A binder for this site on a bacterial YdhG-like domain-containing protein faces a mixed chemical problem. Lysine and arginine side chains lie among aromatic rings and polar loops, so a partner must accommodate positive charge, cover nonpolar surface and replace the hydrogen bonds that buried groups would otherwise make to water.

Target sequence: MEAFDDIHARLRAVMLDNAPGQVVGKDEAGDLVVRTAAVDPKTGQPGWFGTVTIKKSYVAYHLMPLYTDAALSESVSPALAKRRQGKTCFNFKAVDEALFGELALLTRRAAGL

Starting minibinder, 63 residues: GNKRKIRKARAVLMEEENGILYYEIEVQYEDEPDEWYMYGYKPFPIYSKKEAEKIVKELEAEQ

Folding the sequences together gives this model.
């Protein structure tokens, strides 16, 4: 669990530092939820931008714009794609400085920067 | 990329910080049968149980 706490802290920083226009919905130990500024008309609440969550044996990084933005999705490198689960989620069992750097850029682009 | 073969999928009921219920999709791969991975197949979060169950069936059928 201590290794996942470090991974989570690193990925939390990646998401927060690279999505300045988004709104933190939840920021608890092992569980970050970042929402959009715009309200989702289906729920009356700000939509979801991304999450960083400690799971049983990995940390999940979930970035919602990868579903709707084809160019962004196609920009995911082969190396980062090895960690990709479906379209919008990445899993990590260890700190990987290069992949976290790619996630930072990907997240900034997802946020419109 | 590399497509790992999905053995099972499931919908897990969750609660947002605002009290709204939603579903998370998880998958289990054939080469790692003791682990459930959060899987970003469709827009997240999923509010409909029926839609979540449909996604589970779609993921299992793709194998």
């Amino acid at each position: 669990m201590e290794a996942f706490d470090d991974i989570h802290a690193r990925l939390r920083a990646v998401m927060l530092d690279n999505a300045p226009g988004q709104v933190v919905g939840k920021d608890e130990a092992g569980d970050l939820v970042v929402r959009t500024a715009a309200v989702d008309p289906k729920t009356g609440q700000p939509g979801w931008f991304g999450t960083v969550t400690i799971k049983k044996s990995y940390v999940a990084y979930h970035l919602m714009p990868l579903y709707t933005d084809a160019a962004l999705s196609e920009s995911v490198s082969p190396a980062l794609a090895k960690r990709r689960q479906g379209k919008t989620c990445f899993n990590f069992k260890a700190v990987d400085e290069a992949l976290f750097g790619e996630l930072a850029l990907l997240t900034r682009r997802a946020a419109g920067l | 990329g590399n497509k790992r073969k999905i053995r099972k999928a499931r919908a897990v009921l969750m609660e947002e910080e605002n009290g709204i219920l939603y579903y998370e999709i998880e998958v289990q791969y054939e080469d790692e049968p003791d682990e459930w991975y959060m899987y970003g197949y469709k827009p997240f979060p999923i509010y409909s149980k029926k839609e979540a169950e449909k996604i589970v069936k779609e993921l299992e059928a793709e194998q």

All structures and binding outcomes described here are predicted by computation; none is measured. Each variant is compared with the parent sequence, the best design up to that point, and all mutations are in the binder.

## Variant 1: Asn18Thr

Computed against the parent sequence, Asn18Thr is neutral for binding. In a binder loop, Asn18 only grazes target Arg35 and Gln45. Threonine rests against Gln45, while binder Tyr37 loses its packing with target Lys93. The mutation is not kept.

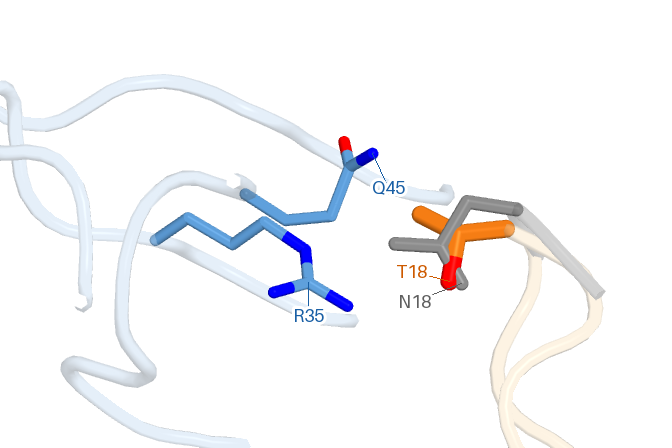
Asn18Thr near target Arg35 and Gln45, with the old side chain in gray, the new in orange and target residues in blue. These views use one predicted model apiece and draw its polar contacts as dashes; the discussion ignores those that don't recur across predictions.

## Variant 2: Glu35Gln/Tyr47Ala

Following Glu35Gln/Tyr47Ala, the binder is expected to bind less tightly. In the parent's loops, Glu35 hydrogen-bonds to target Ser57 and lies against Tyr58, while Tyr47 meets target Thr43. The variant cannot be placed reliably on the target and is discarded, with neither mutation individually implicated.

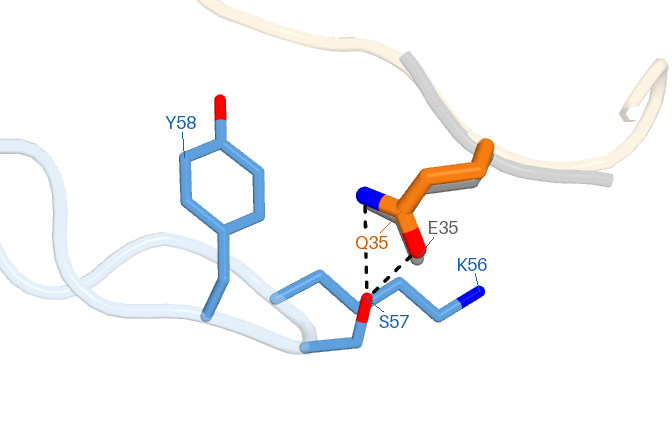
Glu35Gln with target Lys56, Ser57 and Tyr58.

## Variant 3: Tyr22Trp/Tyr37Val

Tyr22Trp/Tyr37Val weakens predicted affinity. Tyr22, on the binder's second strand, contacts target Trp48. Loop residue Tyr37 lies against target Tyr58, Gln85, Asn91 and Lys93, hydrogen-bonding to the last. No dependable complex emerges; valine plausibly lacks the necessary reach, but the bulkier tryptophan could also interfere.

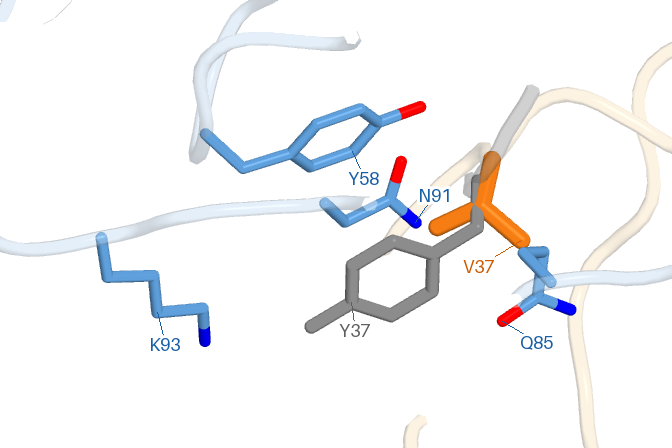
Tyr37Val with target Tyr58, Gln85, Asn91 and Lys93.

## Variant 4: Glu16Asp/Glu17Tyr

For this binder, Glu16Asp/Glu17Tyr hinders modelled binding. Glu16, on the first strand, and Glu17, in the adjoining loop, both form salt bridges with target Arg35. The mutations shorten one acid and remove the other, which may undermine that pairing, although the variant's binding geometry is too uncertain to confirm this.

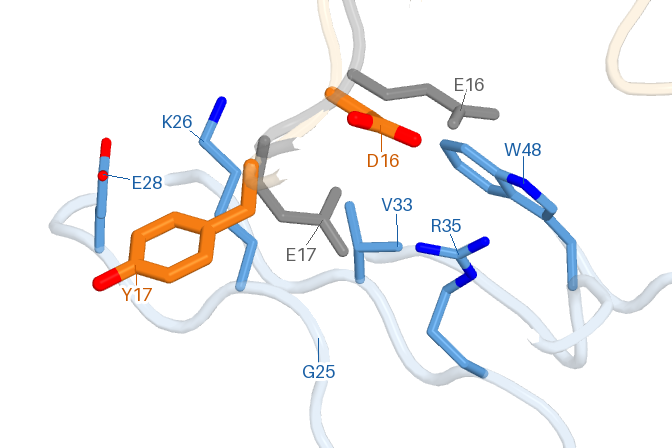
Glu16Asp/Glu17Tyr with target Gly25, Lys26, Glu28, Val33, Arg35 and Trp48.

## Variant 5: Asn18Trp

With Asn18Trp included, the binder is predicted to track the parent sequence closely. The indole replaces glancing contacts with packing against target Arg35, Gln45 and Pro46. However, binder Glu16 loses its hydrogen bond to target Trp48, and binder Glu17 its packing with target Lys26. Gains and losses may cancel, and the parent stands.

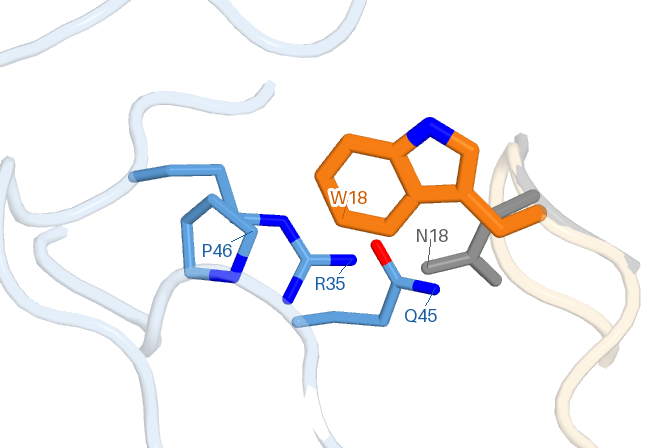
Asn18Trp with target Arg35, Gln45 and Pro46.

## Variant 6: Glu32Asp/Glu35Ala

Following Glu32Asp/Glu35Ala, the modelled complex shows impaired binding. The parent's loop residue Glu32 forms a salt bridge with target Lys93, which aspartate may struggle to reach, and alanine cannot reproduce Glu35's hydrogen bond to target Ser57. Without a reliable structure for the variant, the cause remains open.

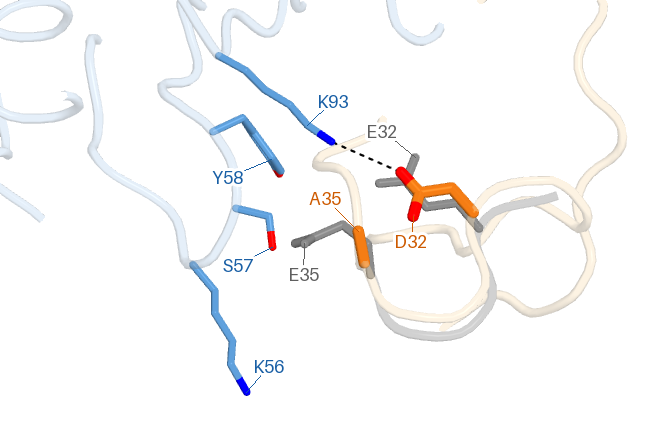
Glu32Asp/Glu35Ala with target Lys56, Ser57, Tyr58 and Lys93.

## Variant 7: Tyr47His

Relative to the parent sequence, Tyr47His leaves computed binding about level. The smaller ring largely withdraws from target Thr43, and binder Tyr37 loses packing with target Lys93. In possible compensation, binder Asn18 and Ile20 engage target Gln45, and binder Asp34 gains a backbone hydrogen bond with target Lys56. The mutation is not retained.

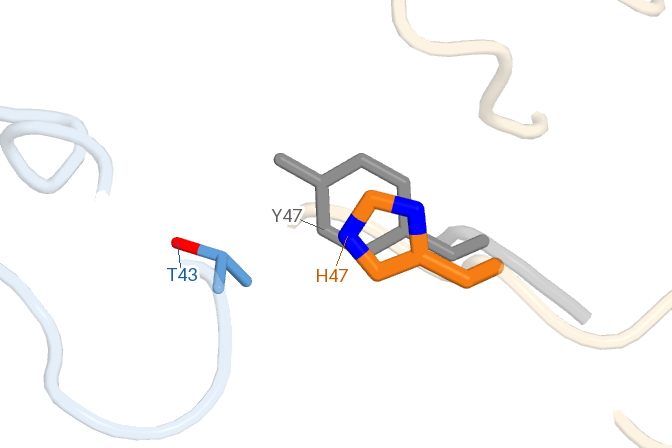
Tyr47His with target Thr43.

## Variant 8: Gly40Leu

After Gly40Leu, the binder is predicted to hold the target less tightly. Loop residue Gly40 forms backbone-to-backbone hydrogen bonds with target Gln85 and Lys87. The variant has no well-defined bound arrangement, suggesting that this close approach leaves too little room for leucine.

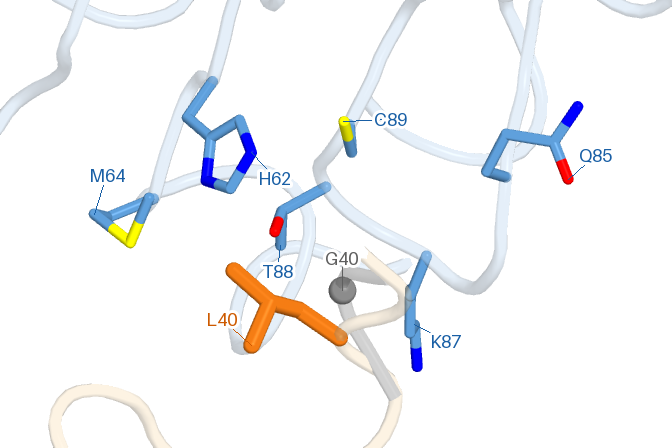
Gly40Leu with target His62, Met64, Gln85, Lys87, Thr88 and Cys89.

## Variant 9: Glu16Asp/Glu35Thr

Glu16Asp/Glu35Thr improves predicted affinity. Asp16 keeps the salt bridge to target Arg35 and the packing with Trp48, while Thr35 remains against target Tyr58. Hydrogen bonds to target Trp48 and Ser57 disappear, as does binder Tyr37's packing with target Lys93, so the contacts do not explain the gain.

Neither mutation can be credited alone, and both enter the parent sequence. The tolerance of Asp16 here points toward Glu17Tyr as the likelier liability in variant 4.

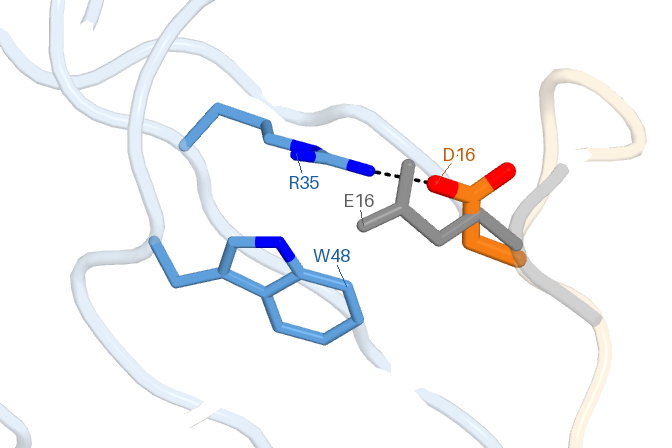
Glu16Asp with target Arg35 and Trp48.

## Variant 10: Met14Lys

In this binder, Met14Lys is predicted to be binding-neutral. Met14, on the first strand, has no consistent target contact. Lysine brings a like charge near target Lys55, apparently at little cost, perhaps because both side chains are flexible. Methionine stays.

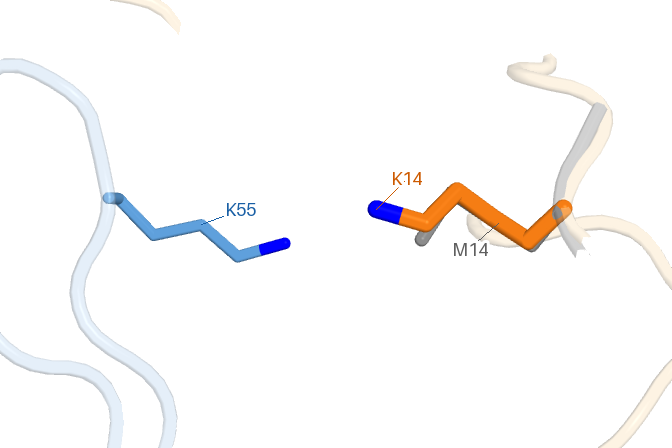
Met14Lys with target Lys55.

## Variant 11: Tyr37Pro

With Tyr37Pro, the binder is expected to fall far short of the parent sequence. Proline still meets target Tyr58 and Gln85 but forfeits the Asn91 contact and the hydrogen bond to Lys93. Binder Thr35 shifts from target Tyr58 to Ser57, and binder Met38 leaves target Lys55. Both the missing phenol and proline's backbone constraint may contribute.

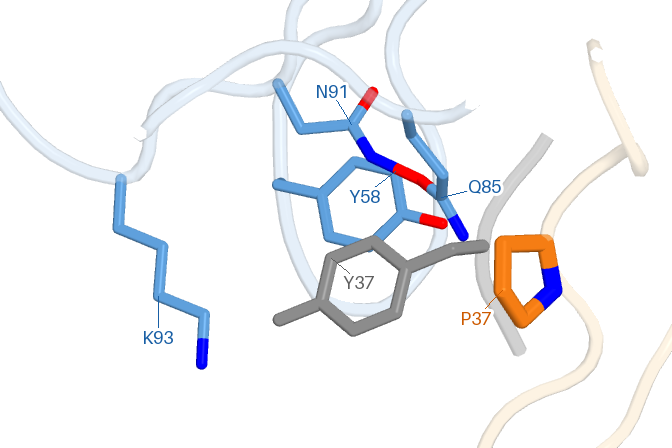
Tyr37Pro with target Tyr58, Gln85, Asn91 and Lys93.

## Variant 12: Asp16Asn

Following Asp16Asn, the complex shows weaker computed binding. The salt bridge to target Arg35 and the packing with Trp48 dwindle to marginal contacts. Because asparagine is nearly the same size as aspartate, the lost charge is the likely cause.

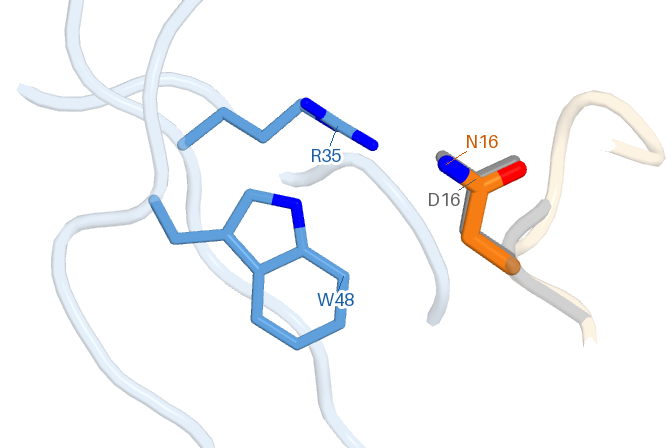
Asp16Asn with target Arg35 and Trp48.

## Variant 13: Glu17Leu/Lys42Ile

Computed against the parent sequence, Glu17Leu/Lys42Ile is strongly negative for binding. Binder Glu17 lies against target Gly25 and Lys26 and pairs with Arg35, whereas loop residue Lys42 only brushes target Tyr67. No trustworthy complex is obtained. Losing the acid seems the larger disturbance, although the pair does not isolate it.

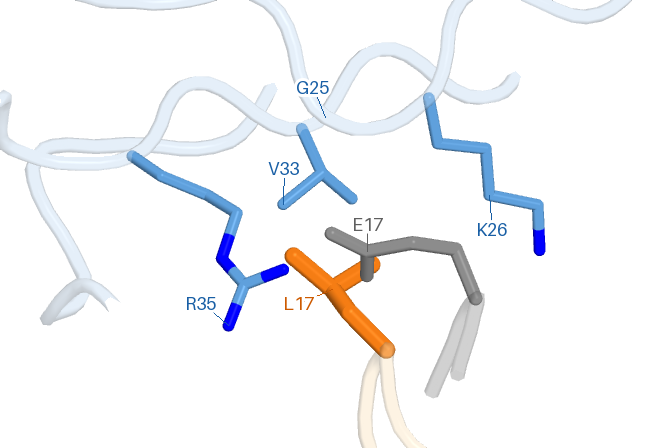
Glu17Leu with target Gly25, Lys26, Val33 and Arg35.

## Variant 14: Met38Leu

Following Met38Leu, the binder is predicted to bind more tightly. This loop position retains its contacts with target His62 and Cys89 and its backbone hydrogen bond to Tyr58, gives up Lys55, and adds a backbone hydrogen bond to Gln85. The branched, less flexible leucine may seat the loop better. It joins the parent sequence.

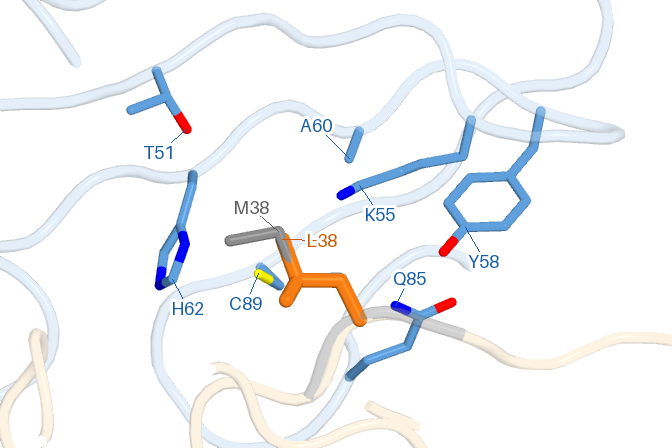
Met38Leu with target Thr51, Lys55, Tyr58, Ala60, His62, Gln85 and Cys89.

## Variant 15: Glu17Ser

Glu17Ser sharply weakens predicted affinity. Serine scarcely reaches target Gly25 and loses both the Lys26 contact and the Arg35 salt bridge. Elsewhere, binder Ile20 meets target Gln45, and binder Tyr29 gains a hydrogen bond to target Gln85 as binder Leu38 loses one. This single mutation supports a need for a long acidic side chain, consistent with both earlier replacements of Glu17.

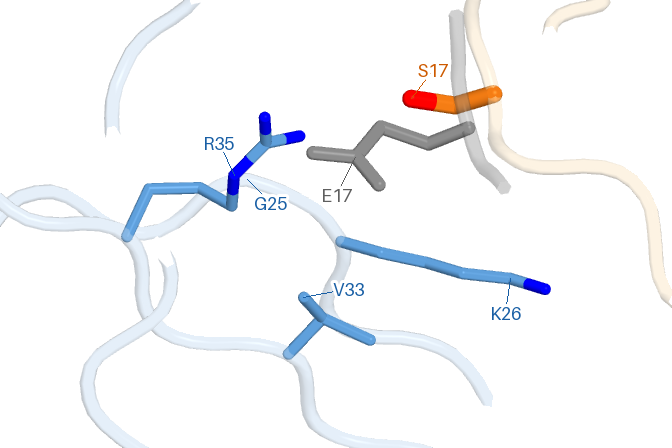
Glu17Ser with target Gly25, Lys26, Val33 and Arg35.

## Variant 16: Pro43Tyr

For this binder, Pro43Tyr greatly helps modelled binding. Loop residue Pro43 rests against target Tyr67, yet tyrosine only skims it, so direct contact does not explain the gain. Binder Tyr29 gains a hydrogen bond to target Gln85, while binder Leu38 exchanges its own bond to Gln85 for packing with target Ala60. Removing proline may let the loop settle differently. The mutation is kept.

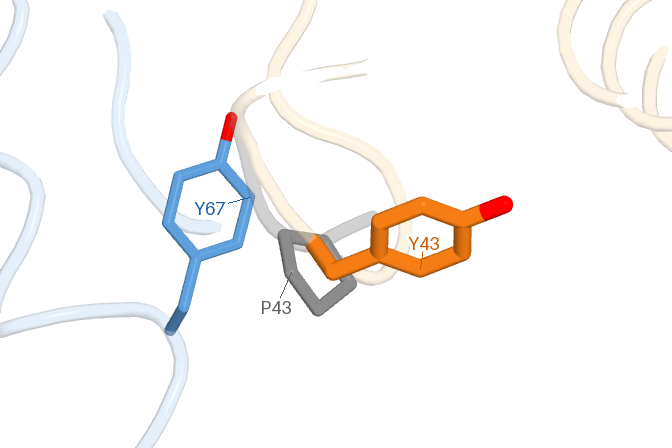
Pro43Tyr with target Tyr67.

## Resulting design

The best design carries Glu16Asp/Glu35Thr/Met38Leu/Pro43Tyr. Its interface is confidently modelled, and its predicted binding is far better than that of the starting minibinder.

Final sequence: GNKRKIRKARAVLMEDENGILYYEIEVQYEDEPDTWYLYGYKYFPIYSKKEAEKIVKELEAEQ

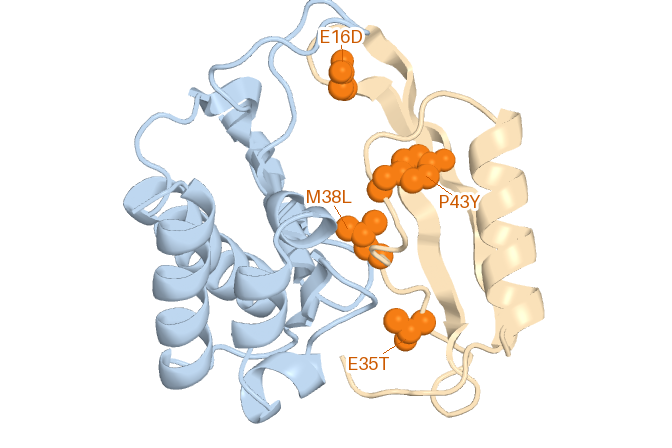
The final complex, with the target in pale blue, the binder in pale orange and side chains that differ from the start as orange spheres.

## What the target favors

The predictions favor acids facing target Arg35: aspartate or glutamate at binder position 16 and glutamate at 17. They also favor a closely fitted binder loop, with Tyr37 reaching target Asn91 and Lys93, leucine at 38 against target Ala60, His62 and Cys89, and glycine at 40 pairing with the target backbone. Tyrosine is preferred to proline at 43, possibly for conformational reasons, while threonine at 35 is supported only together with Asp16.

Binder Tyr22, Phe44 and Pro45 cover target Trp48, and binder Glu24 and Glu32 pair with target Lys55 and Lys93, respectively, although no variant isolates their contributions. The substitutions tried singly at binder positions 14, 18 and 47 change little, even when they add contacts. The predictions argue against neutralizing position 16 or 17, placing proline at 37, or adding bulk at 40.